The target is a major paralogous domain-containing protein from Fibrobacter, or possibly one domain of it, and the binder is a 121-residue nanobody.

Target sequence: MKMYQMLFGIAALGVSCFNAACSFDDSSSSAVKPDYTVYEGTLVDERDGQVYKTVTIVDKYDDSVTWMAENLNFEPKIGKSFCHECEKYGRLYTWAAAVDSAAEFSDEAKGFGFHNFMLSGYIELEGHVRGVCPEGWRLIDYNDFDWFRMLTKSGDPVNYAVKMMKSATDWNGIDEFGLNILPAGYHYEGTYYATPSAEPEHVVEWREGGEAAYFWTSNDHGNADGAFAEYFAPENYDPVFPDVQKSKVLTKFYGLSVRCIKR

Starting nanobody: QVQLQESGGGLEQPGGSLRLSCATSGVSVSSVNMGWYRQAPGKQRELVATFYINVFTDYADFVEGRFTISRDNAKNTVYLQMNGLRPEDTAVYYCHAEGADYSAQTAVEYWGQGTQVTVSS

The predicted pose of the binder on its target:
């Protein structure tokens, strides 16, 4: 609905019974423009027909970004992914699957999975990639969540942007942006040595489900062992600072959540 | 065979210092993420500091700049320098290594036996 400003005689802040003003939704003609506006939308992943909620955030300069408001739940044919309550939390992807090292969907990360030394020598994946995201979308990088920190106001609590990003109904956030970040945890599969004298154990575990969130990024670490993830810590992780969010380097074989941004 | 052996724990006064060592064999400390965790009685094991493969250190917020993780690649050893000790730092401190087994194409984690740190109240 459009609001009209009077060019001259500033719209009278008038009695609510003035019918000419009923053509728009506000009795004030000088409403303050918000620093940002959130629009809800949807995305159909044409590969499997799944429908995801999206959010578009438009700032006061009319610059916009569009995010998936759910974790990706697409099951690739080649890349490894795992389901731990994936109807609620989406699937968890190895880094090779997240960046699409197998080039199932694009060539942008071909060969950069867990053996970048074998295919491309000792080089890092650089730049944004589609990864396992739907066509026209990209995997996040480690700066993408930080953008929301610039939308908080003077006087907001410490880490308030993180609280604004997290789900209100299924976590401990307020979901102000509609991003609905969920505590999907991570998938571990590997060999576990509990002590130096313990027998090794092969384990397959869903760790920190309902407690923490981990997202793969397109940021490689520069060797074969790790890549950058964005980490949303459990409730009560830090007794002083609530709502901790930071980057971590994790082993590329871990299964983590994927979130996508429209290109 | 990968071995993580902690040493350097002990009894200290508030405000004092300790240096923990994790002597490592069977894997290069420069090829895996090395870290320190702690576990106080009745609490879950919690991260103290991590040295991500040759690049980053990361600290739990409760460290408040008092602890420094470092390593010596020639000795294949990781350290935790703990300054400004408080009674709340009383715990068993564990060395941790995390990496990939490329032959098995899986993750791998190793823990040490732990070393006790006690700060008098």
């Amino acid at each position: 609905m459009k609001m009209y400003q009077m060019l001259f005689g500033i719209a009278a802040l008038g009695v609510s019974c003035f019918n000419a003003a009923c053509s728009f939704d506000d009795s004030s003609s000088s409403a303050v423009k918000p620093d940002y506006t959130v629009y809800e939308g949807t995305l159909v992943d044409e590969r499997d027909g799944q429908v995801y909620k999206t959010v578009t955030i438009v700032d006061k300069y009319d610059d916009s970004v569009t995010w998936m408001a759910e974790n990706l739940n697409f099951e690739p044919k080649i890349g490894k992914s795992f389901c731990h309550e994936c109807e609620k939390y989406g699937r968890l992807y190895t880094w090779a699957a997240a960046v699409d090292s197998a080039a199932e969907f694009s060539d942008e990360a071909k060969g950069f999975g867990f053996h970048n030394f074998m295919l491309s020598g000792y080089i890092e994946l650089e730049g944004h990639v589609r990864g396992v995201c739907p066509e026209g979308w990209r995997l996040i990088d480690y700066n993408d969540f930080d953008w929301f920190r610039m939308l908080t106001k003077s006087g907001d609590p410490v880490n308030y942007a993180v609280k604004m990003m997290k789900s209100a109904t299924d976590w401990n956030g307020i979901d102000e942006f509609g991003l609905n970040i969920l505590p999907a945890g991570y998938h571990y599969e590997g060999t576990y040595y509990a002590t130096p004298s313990a027998e090794p154990e092969h384990v397959v575990e869903w760790r920190e489900g309902g407690e923490a969130a981990y997202f793969w990024t397109s940021n490689d670490h520069g060797n074969a062992d790790g890549a950058f993830a964005e980490y949303f810590a459990p409730e009560n992780y830090d007794p002083v600072f609530p709502d901790v969010q930071k980057s971590k380097v994790l082993t590329k074989f871990y299964g983590l959540s994927v979130r996508c941004i429209k290109r | 065979q990968v071995q993580l052996q902690e040493s350097g724990g002990g009894l200290e006064q508030p405000g004092g210092s300790l240096r923990l060592s994790c002597a490592t064999s069977g894997v290069s400390v420069s090829s895996v993420n090395m870290g320190w965790y702690r576990q106080a009685p009745g609490k879950q094991r919690e991260l103290v500091a991590t040295f991500y493969i040759n690049v980053f250190t990361d600290y739990a917020d409760f460290v408040e700049g008092r602890f420094t993780i470092s390593r010596d690649n020639a000795k294949n050893t990781v350290y935790l320098q703990m300054n400004g000790l408080r009674p709340e730092d009383t715990a068993v401190y564990y060395c941790h290594a995390e990496g990939a087994d490329y032959s098995a194409q899986t993750a791998v984690e190793y823990w040490g036996q732990g070393t006790q740190v006690t700060v008098s109240s």

Residues are numbered sequentially along each chain, without an antibody numbering scheme. All structures and binding outcomes here come from computation, and none has been measured.

The site combines strands, at target residues 188 to 193 and 246 to 251, with neighbouring loops. The nanobody's CDR3 and adjoining framework run alongside the first strand, where Ala107, Glu109 and Trp111 form backbone hydrogen bonds. Earlier in CDR3, the binder meets the target's aromatic Phe114, Phe253 and Tyr254, while CDR2 lies near the target's His221 and Lys246 to Val249. Each trial mutates the incumbent, the best design so far, and is compared with it.

Trial 1 changes the binder's glutamine 105 to lysine and tyrosine 110 to arginine, and computed binding goes down. In the incumbent, Gln105 rests against the target's Phe114 and Phe253, and Tyr110 against its Tyr193. Both mutations bring positive charge to aromatic surfaces, but the variant cannot be placed reliably, so neither can be singled out. The starting design stays.

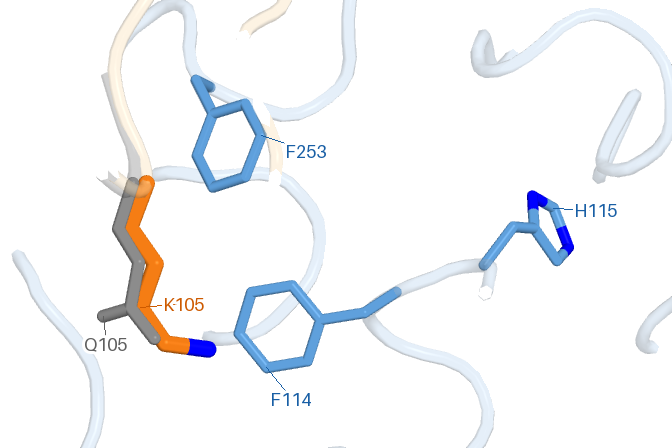
Glutamine 105 to lysine near the target's Phe114, His115 and Phe253, with the old side chain gray, the new one orange and target residues blue. The close-ups each come from a single predicted structure, whose polar contacts are dashed; the description keeps to bonds found in a majority of the models.

Trial 2 pairs alanine 107 to tyrosine with tyrosine 110 to valine. The modelled interaction gets much weaker, and its geometry is uncertain. The binder's Ala107 normally nestles against the target's Tyr188 and Tyr254 while its backbone bonds to Glu189 and Thr191. A large ring may not fit there, and valine may cover the target's Tyr193 less well than tyrosine does.

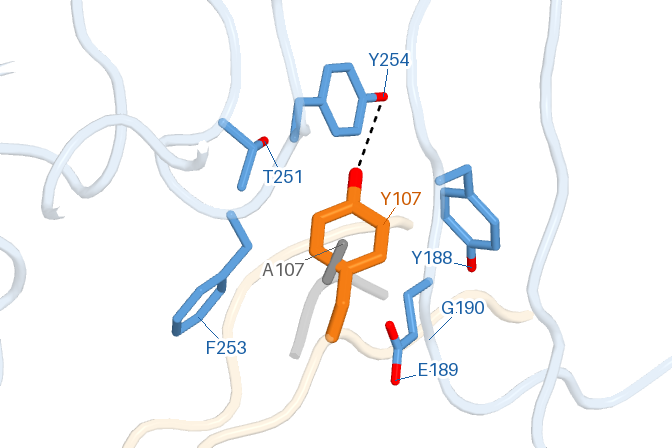
Alanine 107 to tyrosine among the target's Tyr188, Glu189, Thr251, Phe253 and Tyr254.

In trial 3, glutamine 105 to tyrosine, on its own, underperforms in silico. Another ring might seem a natural partner for the target's Phe114 and Phe253, which the glutamine touches, yet no dependable arrangement of the complex emerges. The rigid ring may be harder to accommodate than a flexible chain.

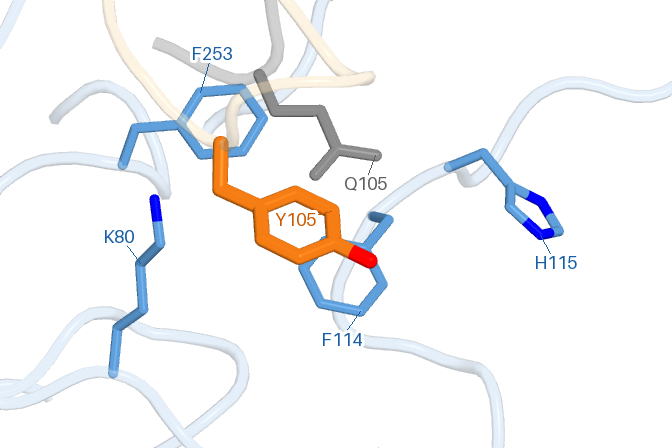
Glutamine 105 to tyrosine beside the target's Lys80, Phe114, His115 and Phe253.

Trial 4 takes tyrosine 102 to arginine, also in CDR3, and comes out ahead in the prediction. The tyrosine contacts the target's Phe114, Phe253 and Asp225, hydrogen bonding to the last. Arginine gives up Phe253, keeps Phe114 and forms a salt bridge with Asp225, while the binder's Tyr52 gains a hydrogen bond to the target's Lys248. Pairing the aspartate with a positive charge is the likely benefit. Arg102 is carried forward.

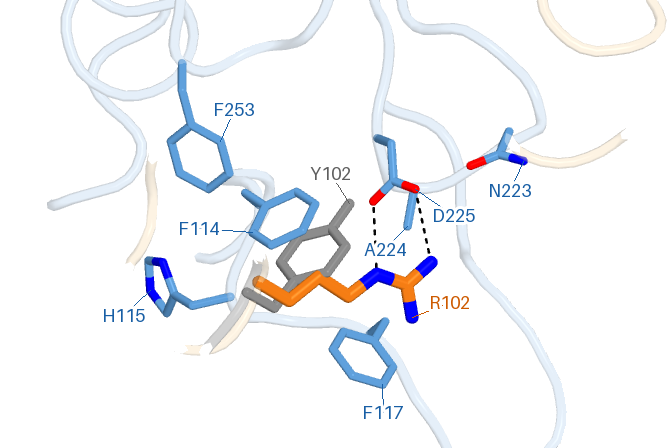
Tyrosine 102 to arginine with the target's Phe114, His115, Phe117, Asp225 and Phe253.

With threonine 106 to valine and alanine 107 to glutamine, trial 5 sends computed binding sharply down. The incumbent's Thr106 leans on the target's Glu189, and Ala107 sits where the two backbones pair. The new contacts cannot be read with confidence, but this is another poor prediction involving a larger residue at 107, which suggests crowding without proving it.

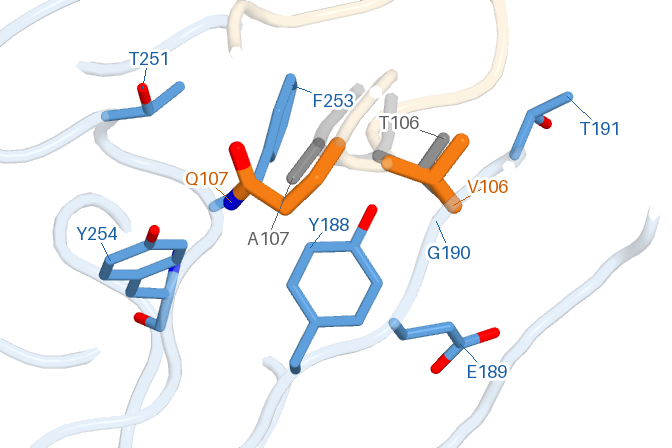
Threonine 106 to valine and alanine 107 to glutamine near the target's Tyr188 to Thr191, Phe253 and Tyr254.

Trial 6, serine 31 to alanine in CDR1, leaves computed binding about level. The serine only grazes the target's Asn223 and Asp225, and alanine has no consistent partner. A contact between the binder's Phe56 and the target's Phe228 also disappears. The serine hydroxyl seems to contribute little, and the incumbent is kept.

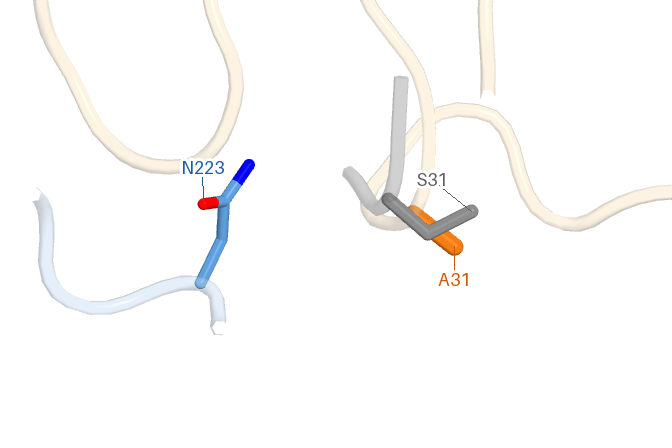
Serine 31 to alanine next to the target's Asn223.

Glycine 99 to aspartate, in trial 7, falls far behind in the prediction. This CDR3 glycine merely brushes the target's Thr251, and the variant has no trustworthy placement. Aspartate could crowd the spot, repel the target's nearby Asp225 or deny the loop a shape that glycine allows. A residue with little contact can still be hard to replace.

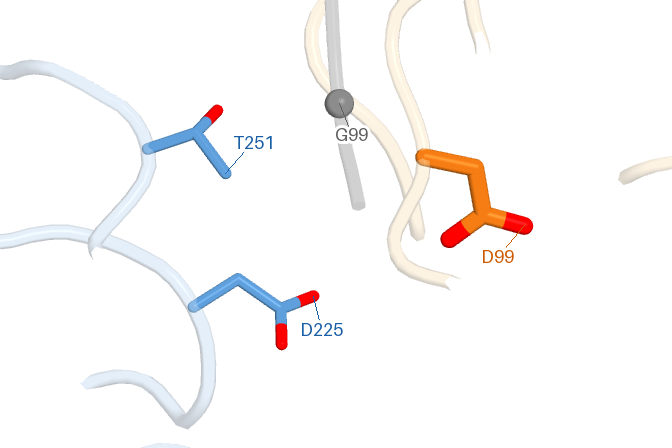
Glycine 99 to aspartate near the target's Asp225 and Thr251.

Trial 8 combines serine 31 to histidine with glutamate 98 to tyrosine, and it underperforms badly in silico. His31 finds no regular partner. Glu98, in CDR3, hydrogen bonds to the target's Thr251 and Tyr254, whereas Tyr98 bonds to the backbone of Val249 and lies against Leu250. The binder's Tyr52, Phe56 and Thr106 also lose contacts. Removing the glutamate's bonds is the more plausible cause, although the histidine cannot be cleared.

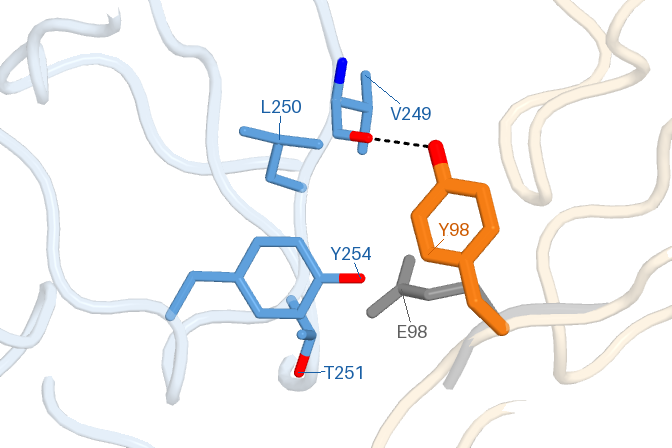
Glutamate 98 to tyrosine with the target's Val249, Leu250, Thr251 and Tyr254.

Trial 9 changes tyrosine 52 to glycine and asparagine 54 to aspartate, both in CDR2. The modelled interaction gets stronger. Position 52 gives up its packing and hydrogen bond with the target's Lys248, while position 54, previously unengaged, now touches Val249 and hydrogen bonds to its backbone. The binder's Arg102 settles against the target's Asp225, though Phe56, Asp61 and Thr106 each shed a contact. Removing the ring may let the loop bring its aspartate to the strand, but the two effects cannot be separated. Both mutations join the incumbent.

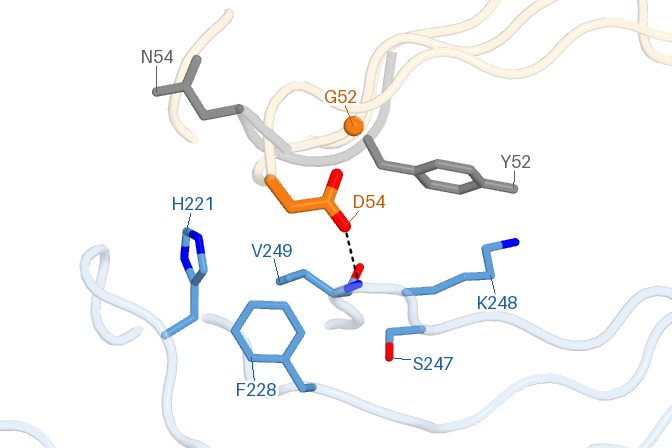
Tyrosine 52 to glycine and asparagine 54 to aspartate near the target's His221, Phe228 and Ser247 to Val249, with the old binder laid onto the new pose.

In trial 10, valine 32 to tyrosine and glutamine 105 to arginine together raise computed binding. Position 32, in CDR1, has no lasting contact with the target before or after. Arg105 keeps the glutamine's contact with the target's Phe253 but leaves Phe114. Arginine can stack favorably on an aromatic ring, and Tyr32 might support the binder's own loops, but the contacts do not explain the gain. The pair is carried forward.

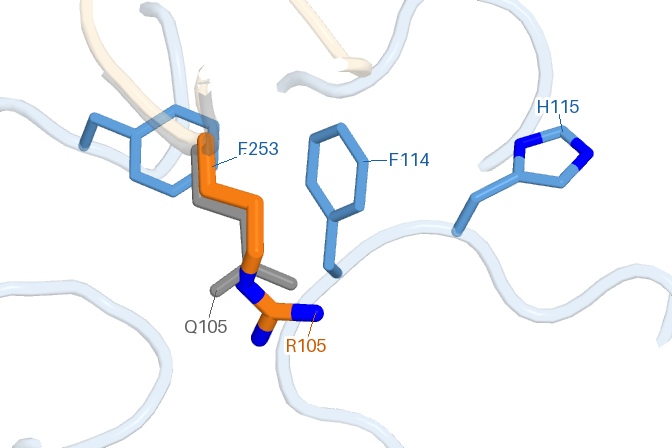
Glutamine 105 to arginine beside the target's Phe114, His115 and Phe253.

Trial 11 tries serine 31 to aspartate, and the modelled interaction is essentially unchanged. Either side chain just skims the target's Asn223 and Ala224, and the binder's Gln113 slips off the target's Pro196. Like the alanine result, this suggests a peripheral position. The serine stays.

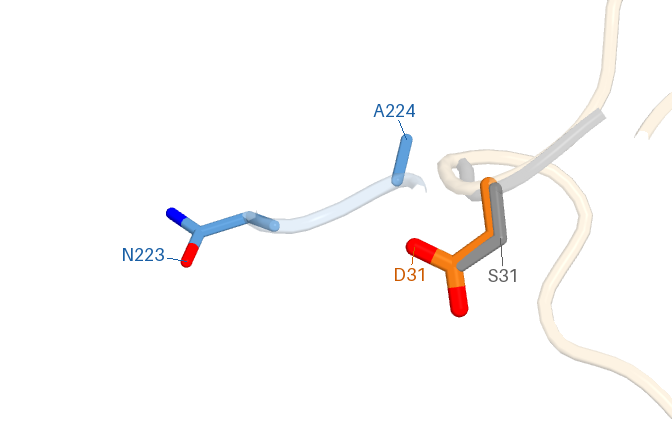
Serine 31 to aspartate near the target's Asn223 and Ala224.

Glutamate 109 to arginine and tyrosine 110 to lysine make up trial 12, and computed binding drops steeply. Arg109 preserves the backbone bonds along the target strand, and Lys110 still touches the target's Tyr193. However, the glutamate's salt bridge with the target's Arg207 gives way to two positive charges side by side, and packing against Tyr188 goes. The binder's Glu98 picks up Arg207 and Tyr188, while Asn33 loses its bond to the target's Val249. Charge reversal is the likeliest culprit, though the lysine may contribute.

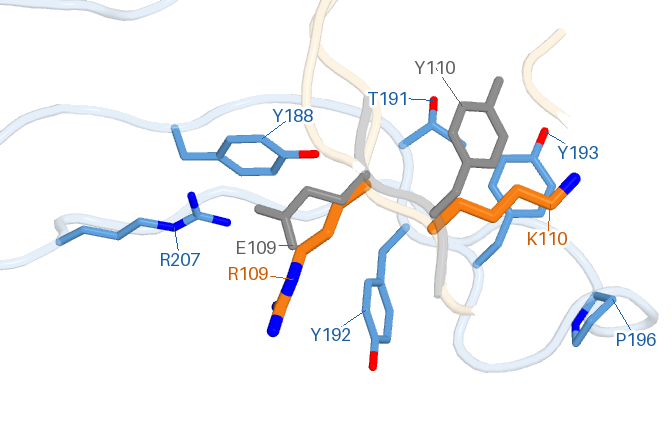
Glutamate 109 to arginine and tyrosine 110 to lysine with the target's Tyr188, Tyr192, Tyr193 and Arg207.

Trial 13 changes glutamate 109 to proline alone, and it comes out far behind in the prediction, with no convincing bound structure. Proline lacks both the charge to pair with the target's Arg207 and the backbone NH needed for full strand pairing with Thr191 and Tyr193. Both replacements tried here remove the acid, which supports a role for the salt bridge.

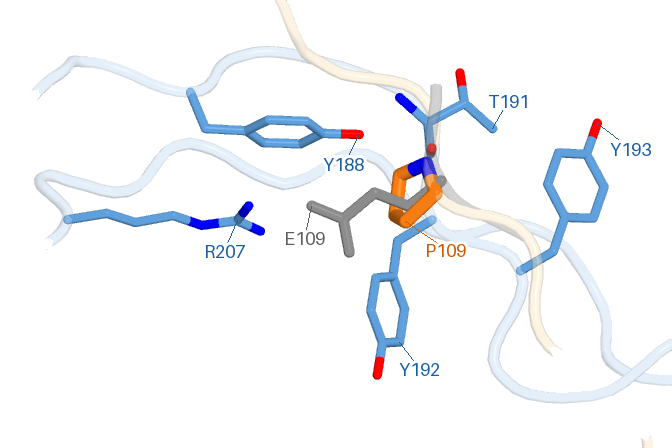
Glutamate 109 to proline near the target's Tyr188, Thr191 to Tyr193 and Arg207, with the variant laid onto the earlier design's pose.

Asparagine 33 to leucine, in trial 14, makes the modelled interaction far weaker. This CDR1 asparagine hydrogen bonds to the backbone of the target's Val249, which a leucine side chain cannot do, and leucine finds no substitute contact. The binder's Thr106 also loses its hold on the target's Glu189 and Gly190, despite a new salt bridge from Glu98 to Arg207. Beside the hydrophobic Val249 and Leu250, it appears to be the polar backbone that needs a partner.

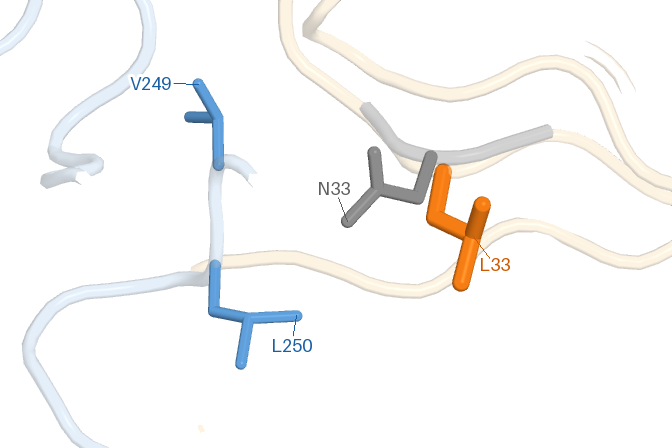
Asparagine 33 to leucine next to the target's Val249 and Leu250.

Trial 15 couples arginine 105 to methionine with alanine 107 to threonine and underperforms in silico. Met105 reaches the target's Phe114 as well as Phe253. Thr107 keeps the alanine's contacts and adds the target's Thr251, and the binder's Ala100 and Arg102 gain contacts too. More contact does not account for a decline, but losing the arginine or wedging a branched residue into position 107 might.

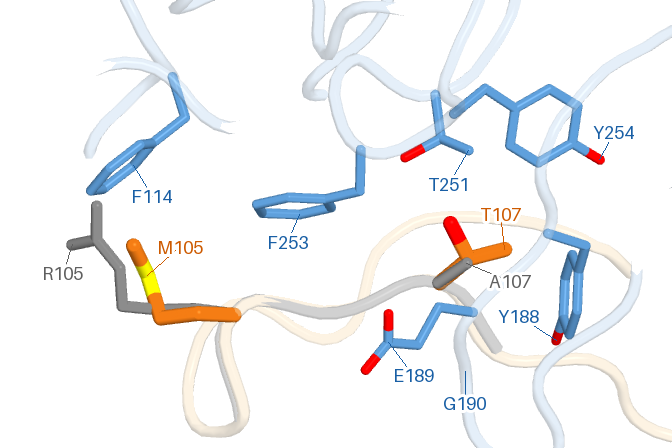
Arginine 105 to methionine and alanine 107 to threonine among the target's Phe114, Tyr188, Thr251, Phe253 and Tyr254.

Trial 16 changes aspartate 58 to lysine and arginine 102 to lysine, and computed binding goes down. In CDR2, Asp58 forms a salt bridge with the target's Lys246 and a hydrogen bond with Tyr237, whereas Lys58 only rests against Tyr237. Lys102 retains the salt bridge to the target's Asp225 but lacks the arginine's packing and hydrogen bond with His115. Either loss could be responsible.

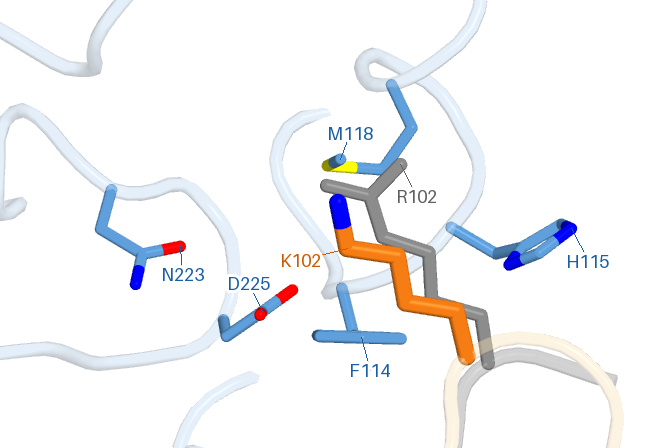
Arginine 102 to lysine with the target's Phe114, His115, Met118, Asn223 and Asp225.

In trial 17, threonine 106 to alanine finishes about even in the prediction. The threonine hydrogen bonds to the backbone of the target's Glu189 and touches Gly190, while alanine makes only glancing contact with these and Phe253. That bond seems to add little, and the incumbent remains.

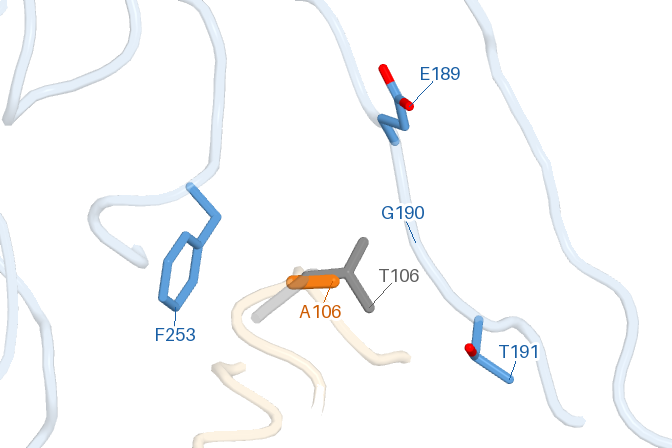
Threonine 106 to alanine near the target's Glu189, Gly190, Thr191 and Phe253.

The best design overall is the one from trial 10, carrying Tyr32, Gly52, Asp54, Arg102 and Arg105. It far outperforms the starting nanobody in silico, and its interface is predicted with confidence.

Final nanobody: QVQLQESGGGLEQPGGSLRLSCATSGVSVSSYNMGWYRQAPGKQRELVATFGIDVFTDYADFVEGRFTISRDNAKNTVYLQMNGLRPEDTAVYYCHAEGADRSARTAVEYWGQGTQVTVSS

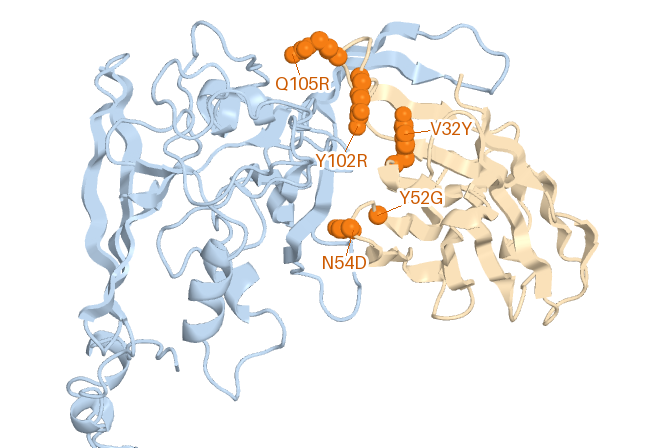
The whole final complex, with the target pale blue, the binder pale orange and side chains that differ from the start as orange spheres.

Against this target, the predictions favor a binder that pairs its backbone, from Ala107 to Trp111, with the target's Thr191 to Tyr193. Along that stretch they favor a small residue at 107 against the target's Tyr188 and Tyr254, and an acid at 109 facing Arg207. The binder's Tyr110 and Trp111 cover the neighbouring tyrosines, although 107 and 110 are never mutated alone and 111 is untested.

Elsewhere, the predictions favor arginine at 102 for the target's Asp225 and His115, glycine at 99, and asparagine at 33 for the backbone of the target's Val249. Evidence from paired mutations also supports Asp54 with Gly52, Arg105 with Tyr32, Asp58 facing the target's Lys246, and Glu98 bonding to its Tyr254. Position 31 accepts alanine or aspartate, and 106 accepts alanine, with no predicted gain. The changes to avoid are proline in the paired strand, bulk at 107, aspartate at 99, tyrosine at 105, leucine at 33, and positive charges opposite the target's Arg207 or Lys246.